# Designing a minibinder for a MerR family transcriptional regulator

The target is a MerR family transcriptional regulator from an unclassified Rhodococcus, possibly just one domain of it.

Target sequence: MTEQLTEPDAALYVDRSIRTLKHWRSRGDITAEKDGPGRILYRTTDLDAALALQAERYLARPKGGRPRRNT

Starting binder sequence: SAAEMERLKREMDAALAAGDSERFLRLGERLLAVGFPGASSPVDLRNIEELRAGFRAVVTLPPGEQAAAFLSVYRYVKLLAHRSRERKAAQ

Folding the sequences together gives this model.
């Protein structure tokens, strides 16, 4: 299923904070769109891909590094 | 509850891994009942039907694609269940 979600709904969908979504966007892990009123929207397929990317990075992490907060 | 939904999600993953589509769909009905307790509004009933159709679509996919597809539907169950609770709280 594919839907466009507002930023608060996207955060619920991925079980992350809005701050984490902004960090994903700023580092290029996800691209957001804007609707007619200018609200930020995320596609569920892009959110799923961003989550998969975070999991892949976790598995490739250097061992013993400090835990990151916004992943 | 969130804990009960997570337990059902794990059982549904196991059903997919075992190729047990009947069990998967039966557990899906339980998941929807937990997520939408006492659902009666037209919006909730439509959402439940769309999610049920999502579960049916998962079992039609090649076995290697089913777990990822279900995970996406499960995330949608959580979102729509949350929206349902917010609508009821606003009344």
């Amino acid at each position: 299923m594919t839907e466009q979600l507002t930023e608060p709904d996207a955060a619920l969908y991925v079980d992350r904070s809005i701050r984490t979504l902004k960090h994903w966007r700023s580092r290029g892990d996800i691209t957001a769109e804007k609707d007619g009123p200018g609200r930020i929207l995320y596609r569920t397929t892009d959110l799923d891909a961003a989550l998969a990317l975070q999991a892949e990075r976790y598995l490739a992490r250097p061992k013993g590094g400090r835990p990151r907060r916004n992943t | 509850s969130a804990a009960e939904m997570e337990r059902l999600k794990r059982e549904m993953d196991a059903a997919l891994a075992a190729g047990d589509s009947e069990r998967f769909l039966r557990l899906g009905e339980r998941l929807l009942a937990v997520g939408f307790p006492g659902a009666s509004s037209p919006v909730d009933l439509r959402n439940i039907e769309e999610l049920r159709a999502g579960f049916r679509a998962v079992v039609t996919l090649p076995p290697g694609e089913q777990a990822a597809a279900f995970l996406s539907v499960y995330r949608y169950v959580k979102l729509l269940a949350h929206r349902s609770r917010e609508r009821k709280a606003a009344q």

All structures and binding outcomes here are predictions, with no experimental affinity data behind them.

## Round 1: R75K/R83E

On the binder's fourth helix, R75 lies against target Y13 and L51 and forms a salt bridge with target D48, while R83 pairs with target E3 and D9. What does R75K/R83E do?

Result: The variant ranks worse than the parent sequence, here the starting design, and has no reliable bound pose. Glutamate at 83 would face two acidic groups, so repulsion is a likely cause, though the shorter lysine at 75 may contribute.

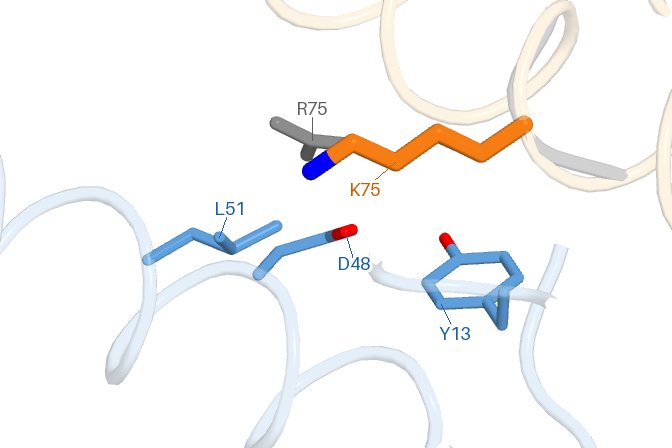
R75K overlaid on the parent's pose near target Y13, D48 and L51, with the old side chain gray, the new one orange and target residues blue. Each close-up shows one of several predicted models, with close polar atoms joined by dashes; the description keeps to bonds found in a majority of the models.

## Round 2: S72A/R75K/Y76V

Binder S72 hydrogen-bonds to target Y13 and D48, which R75 also contacts. Y76 rests on target M1, E3 and Y13 and hydrogen-bonds to E3. How does S72A/R75K/Y76V fare?

Result: The modelled interaction gets weaker, and the binder's placement is uncertain. Removing two hydroxyls and an aromatic ring probably costs both hydrogen bonds and packing.

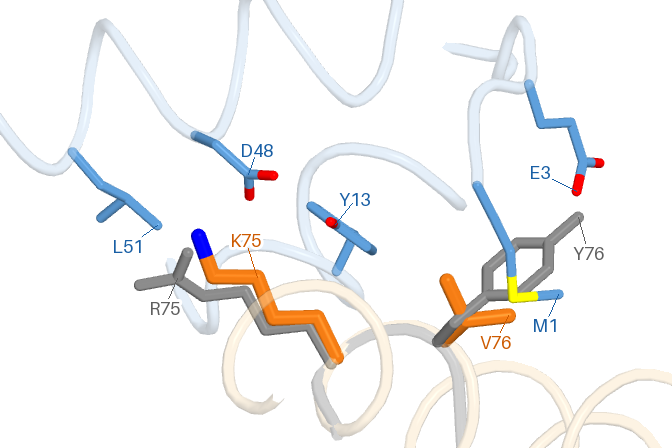
Y76V and R75K overlaid near target M1, E3, Y13, D48 and L51.

## Round 3: R75W/L79N/R83K

Binder L79 sits against target L5, D9 and L12, between the salt bridges made by R75 and R83. What follows from R75W/L79N/R83K?

Result: The combination is expected to hurt, and no dependable complex emerges. Lysine keeps the charge at 83, so the likelier culprits are tryptophan, which cannot form a salt bridge with target D48, and a polar asparagine beside two target leucines.

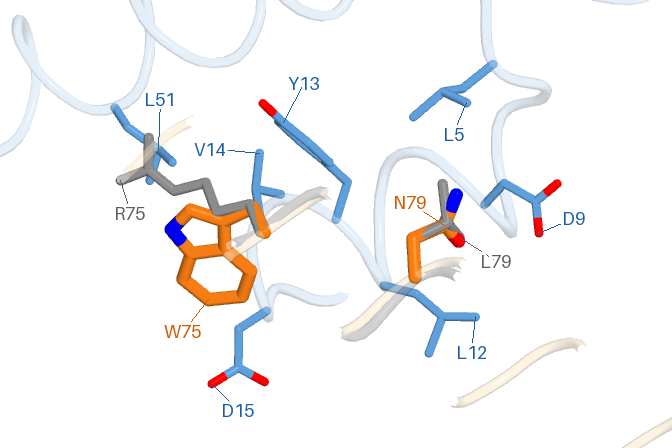
R75W and L79N overlaid near target L5, D9, L12, Y13, V14, D15 and L51.

## Round 4: E50V/R75Y/Y76F

E50, on binder helix 3, only grazes target M1. R75 pairs with target D48, and Y76 hydrogen-bonds to target E3. What happens with E50V/R75Y/Y76F?

Result: It ranks worse, with no settled pose. Aromatic rings could still pack at 75 and 76, but the charge and hydroxyl serving those two acids are gone, which may explain the drop.

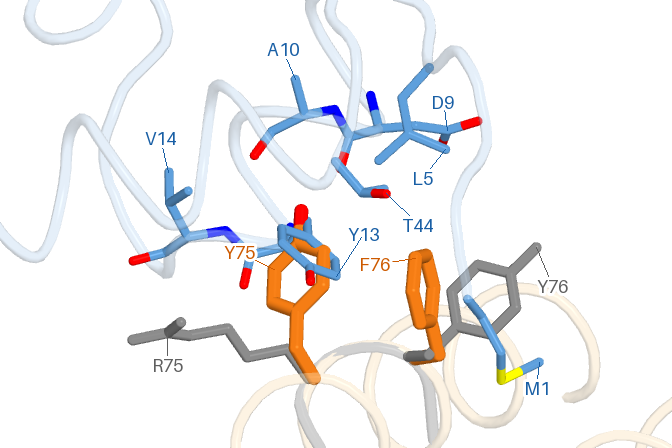
Y76F and R75Y overlaid near target M1, L5, D9, A10, Y13, V14 and T44.

## Round 5: H82F/R83G

Toward the end of binder helix 4, H82 leans on target L12 and R83 bridges to target E3 and D9. What is the effect of H82F/R83G?

Result: Predicted binding weakens, and the docking is unreliable. Glycine removes the salt bridges and tends to loosen helices, which could outweigh anything phenylalanine offers L12.

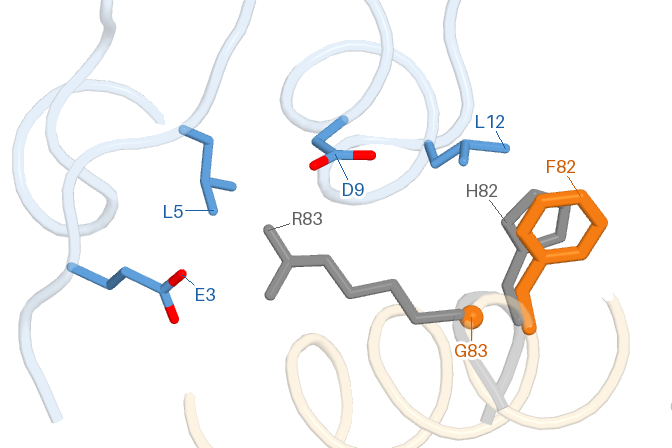
R83G and H82F overlaid near target E3, L5, D9 and L12.

## Round 6: R26A/L51M/K78R

Binder R26 on helix 2 and K78 on helix 4 make no lasting target contact, and the binder's own L51, on helix 3, just brushes target M1. How does R26A/L51M/K78R compare?

Result: It ranks better and becomes the parent sequence. R78 hydrogen-bonds to the backbone of target L12 and Y13, and lies against target D15, forming a salt bridge. Arginine's broad guanidinium group can serve several acceptors at once. Since A26 and M51 make no steady contact, R78 is the likeliest source of the gain, though it is not tested alone.

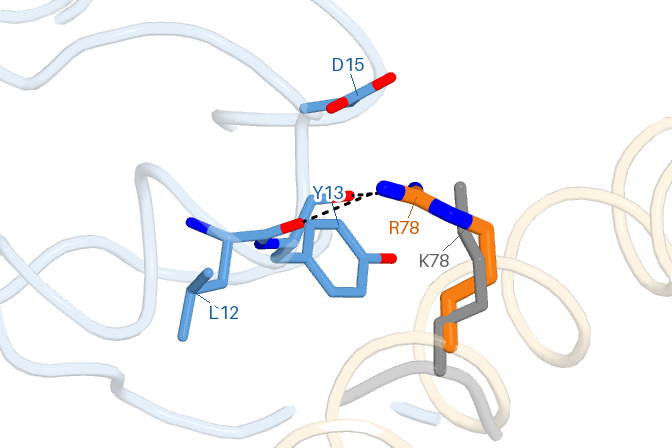
K78R with target L12, Y13 and D15.

## Round 7: E50D/R78Y/L79D

Binder E50 now rests on target M1, R78 engages the target backbone and D15, and L79 covers target L5, D9 and L12. What does E50D/R78Y/L79D bring?

Result: The modelled interaction gets much weaker, leaving no trustworthy pose. Aspartate at 79 would put a negative charge beside D9 and two leucines, and tyrosine probably cannot reproduce arginine's bonds at 78.

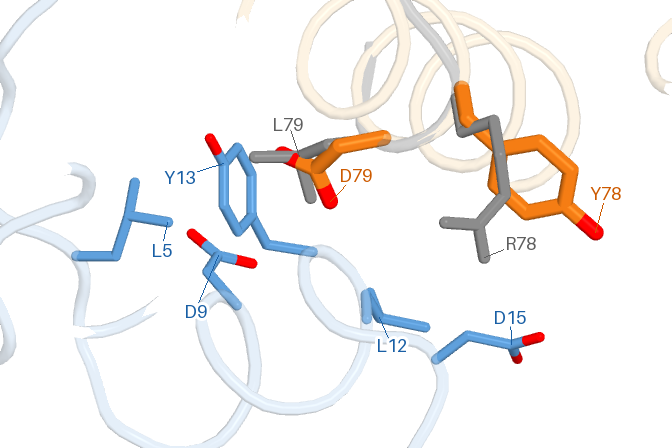
L79D and R78Y overlaid near target L5, D9, L12, Y13 and D15.

## Round 8: S40D/Y74F

Neither S40, in a binder loop, nor Y74, on helix 4, touches the target consistently. What does S40D/Y74F do?

Result: The pair is expected to help, and both substitutions are carried forward. Neither new residue gains a steady contact, and binder R78 loses its hydrogen bond to the target L12 backbone. The contacts do not explain the improvement.

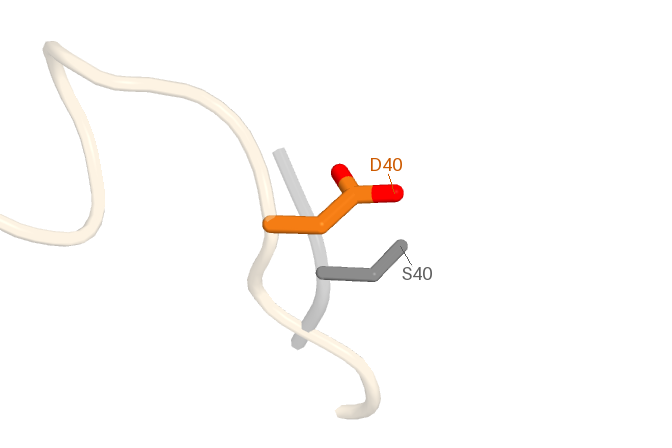
S40D, with no target residue close enough to draw.

## Round 9: S72Y/R75V/R78N

Binder S72, R75 and R78 all contact target Y13. The first two also hold target D48, and R78 lies against target D15. How does S72Y/R75V/R78N fare?

Result: It ranks far worse and cannot be placed with confidence. Tyrosine may be too bulky for the serine's site, and two positive charges vanish from an interface with an acidic partner.

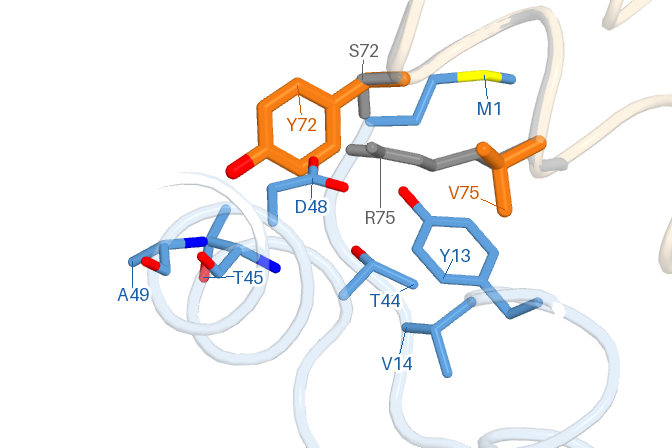
S72Y and R75V overlaid near target M1, Y13, V14, T44, T45, D48 and A49.

## Round 10: E50N/R75Q/R78Q

Binder E50 touches target M1 and sits near the like-charged target E3. R75 and R78 reach target D48 and D15, respectively. What comes of E50N/R75Q/R78Q?

Result: These substitutions are expected to hurt badly, and the pose is unresolved. Glutamine can donate hydrogen bonds but is shorter than arginine and neutral. Any relief of repulsion at 50 apparently fails to compensate.

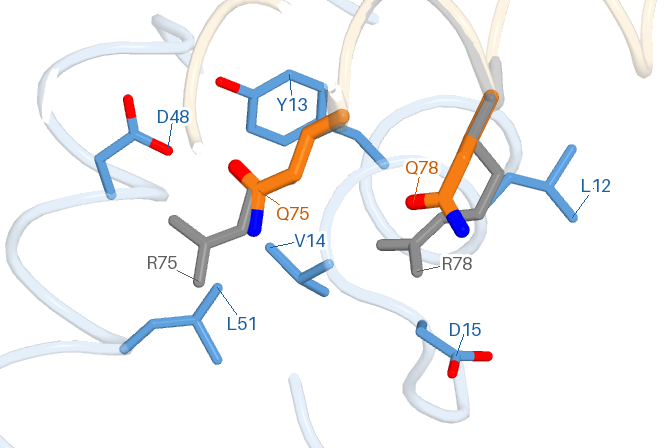
R75Q and R78Q overlaid near target L12, Y13, V14, D15, D48 and L51.

## Round 11: E50M/R83Y

Binder E50 lies by target M1 and E3, while R83 at this stage has one salt bridge, to target D9. What happens with E50M/R83Y?

Result: The modelled interaction weakens sharply, with no clear binding arrangement. Both arginines at 75 and 78 remain, so the loss of the positive charge facing D9 is a plausible cause, though methionine's part is unknown.

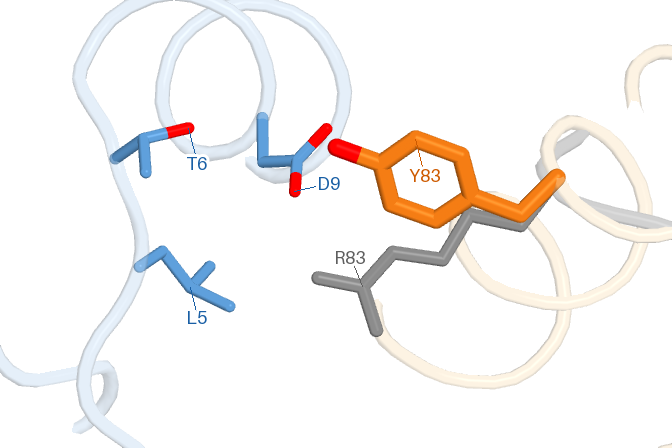
R83Y overlaid near target L5, T6 and D9.

## Round 12: R75W/R78K/H82Y

Binder R75 contacts target Y13, D48 and L51, R78 bonds to the Y13 backbone, and H82 touches target L12. Where does R75W/R78K/H82Y land?

Result: It ranks far worse, without a credible pose. Tryptophan again gives up the D48 salt bridge, and lysine at 78 made no steady contact in the starting design. Tyrosine's effect cannot be separated from these.

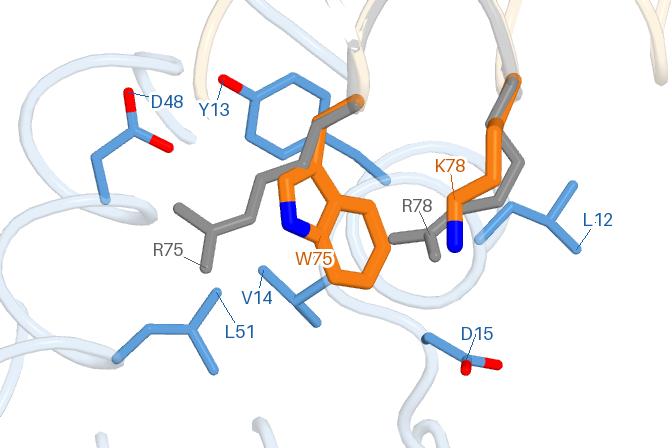
R75W and R78K overlaid near target L12, Y13, V14, D15, D48 and L51.

## Round 13: R75Q/L79A

One helical turn apart, binder R75 pairs with target D48 and L79 fits against target L5, D9 and L12. What is the effect of R75Q/L79A?

Result: Predicted binding gets much weaker, and the binder finds no definite position. The variant probably loses a charge pair and leaves a gap against the leucines.

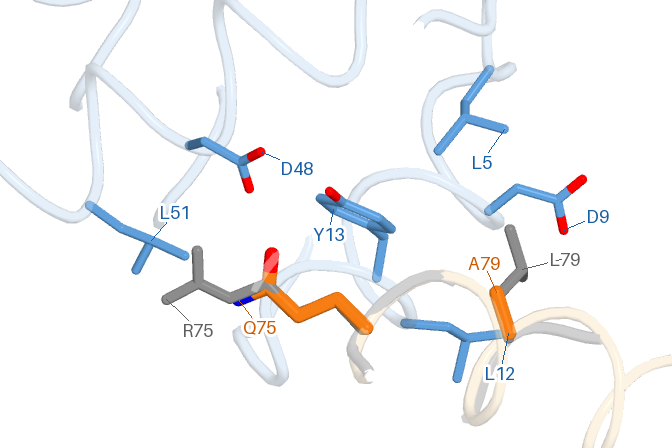
L79A and R75Q overlaid near target L5, D9, L12, Y13, D48 and L51.

## Round 14: L45E/V59P/V77F

L45 and V59 on binder helix 3 and V77 on helix 4 have no persistent target contacts. What does L45E/V59P/V77F bring?

Result: The modelled interaction gets stronger, and all three join the parent sequence. None gains a steady target contact, but binder Y76 picks up packing on target Y13 and binder E50 leaves target M1. A subtle shift in the binder's helices is possible, but the contacts offer no firm explanation.

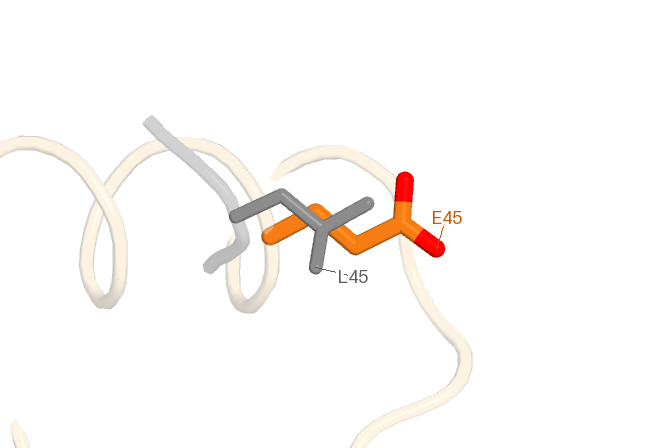
L45E, with no target residue close enough to draw.

## Round 15: E50D/M51F/Y76E

Binder E50 is near target E3, M51 now touches target M1, and Y76 spans target M1, E3 and Y13. How does E50D/M51F/Y76E compare?

Result: It is expected to hurt greatly, and no reliable complex forms in the prediction. Glutamate at 76 trades a packing ring for a negative charge near E3, probably a double penalty.

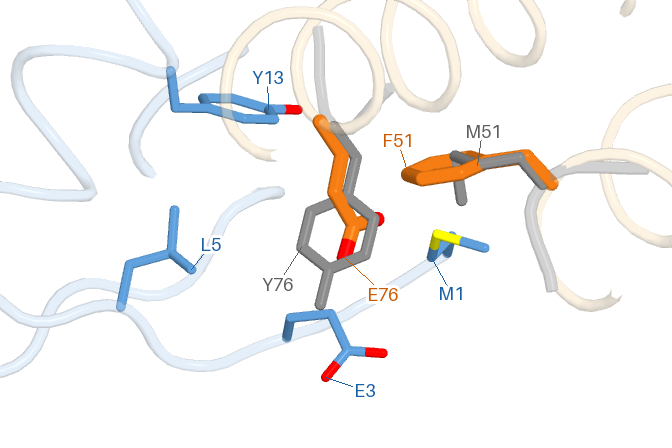
Y76E and M51F overlaid near target M1, E3, L5 and Y13.

## Round 16: R78F/L79E/R83F

Binder R78 bonds to the target Y13 backbone, L79 covers target L5, D9 and L12, and R83 pairs with D9. What follows from R78F/L79E/R83F?

Result: The variant ranks far worse, and its pose is uncertain. Phenylalanine can supply neither arginine's polar bonds, and glutamate at 79 likely repels a D9 that has lost its partner.

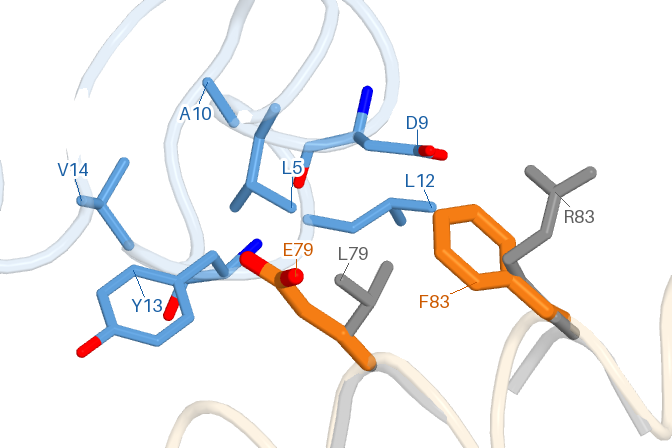
R83F and L79E overlaid near target L5, D9, A10, L12, Y13 and V14.

## Round 17: E50D/Y76F/R83A

Binder E50 sits near target E3, Y76 lies on target M1, E3 and Y13, and R83 bridges to target D9. What does E50D/Y76F/R83A do?

Result: The modelled interaction gets far weaker, with no dependable placement. The substitutions at 50 and 76 are conservative, so suspicion falls on the lost salt bridge at 83, though all three could matter.

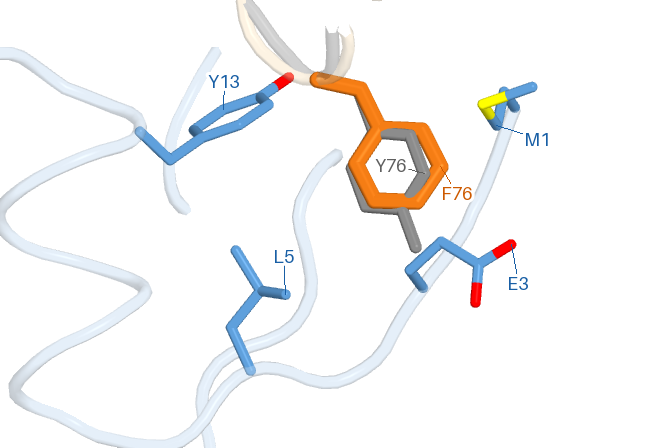
Y76F overlaid near target M1, E3, L5 and Y13.

## Round 18: E50H/L79M/R83K

Binder E50 shares a negative charge with nearby target E3, L79 contacts target L5, D9 and L12, and R83 pairs with D9. How does E50H/L79M/R83K fare?

Result: It ranks better and becomes the parent sequence. M79 keeps leucine's contacts and adds target Y13. K83 retains the D9 salt bridge while packing on D9 and L12, and H50 lightly touches target M1 and E3. Flexible hydrophobic packing, a preserved positive charge and less repulsion may all contribute. Lysine's fit here also suggests it was not the main problem in round 3.

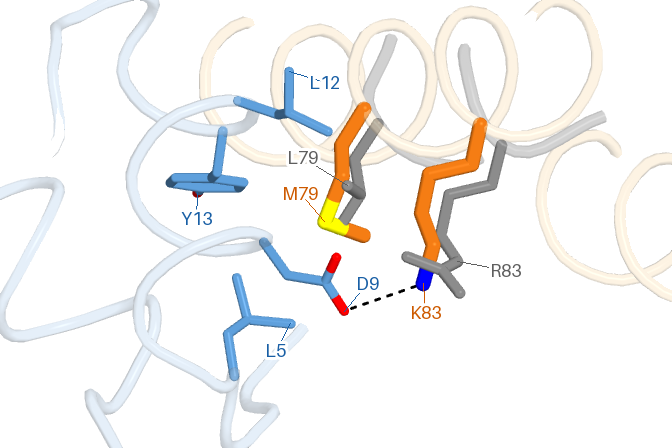
L79M and R83K with target L5, D9, L12 and Y13.

## Round 19: H50F/R78K/M79F

Binder H50 skims target M1 and E3, R78 holds the target Y13 backbone and touches D15, and M79 contacts target L5, D9, L12 and Y13. What happens with H50F/R78K/M79F?

Result: The combination is expected to hurt and is not kept. F50 packs on M1, but K78 makes no steady contact and F79 misses Y13. Binder S72 also loses its hydrogen bonds to Y13, and K83 stops packing on D9. A looser hold around Y13 is the likely reason.

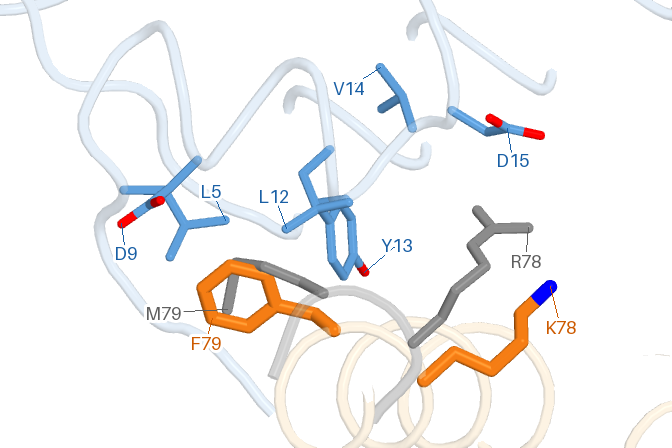
M79F and R78K with target L5, D9, L12, Y13, V14 and D15.

## The final design

The best design comes from round 18 and carries R26A/S40D/L45E/E50H/L51M/V59P/Y74F/V77F/K78R/L79M/R83K. It ranks far better than the start, and its interface is predicted with confidence.

Final binder sequence: SAAEMERLKREMDAALAAGDSERFLALGERLLAVGFPGADSPVDERNIEHMRAGFRAVPTLPPGEQAAAFLSVFRYFRMLAHKSRERKAAQ

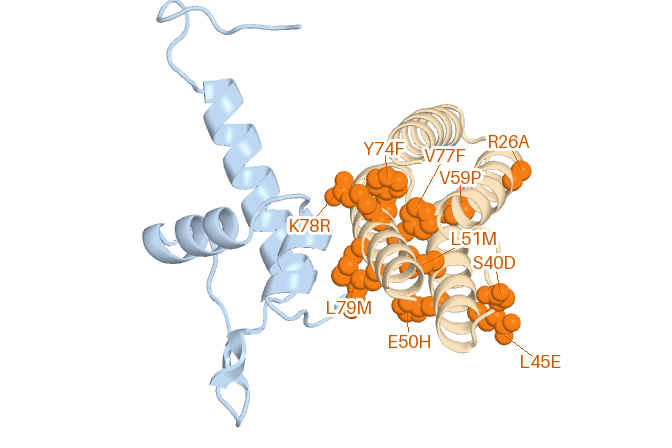
The final complex, with the target pale blue, the binder pale orange and side chains that differ from the start as orange spheres.

## What this target wants from a binder

The predictions favor one face of binder helix 4 surrounding target Y13, with positive side chains facing nearby acids. Arginine suits position 75, where it pairs with target D48 and packs on target Y13 and L51, and every variant replacing it ranks worse. Arginine also suits 78, reaching the Y13 backbone and target D15 where lysine does not. Position 83 appears to need a positive charge for target D9, and either arginine or lysine supplies it.

Among these charges, the favored binder residues are a small hydrogen-bonding serine at 72 for target Y13 and D48, tyrosine at 76 over target M1, E3 and Y13, and histidine at 82 against target L12. Position 79 suits an aliphatic side chain against target L5, D9 and L12, with methionine also reaching Y13.

The predictions argue against acids at binder positions 76, 79 and 83, neutral replacements for the three positive residues, and small or polar side chains at 79. Substitutions away from the interface can accompany gains that contacts do not explain. Because every round changes several residues together, each single-position preference remains an inference.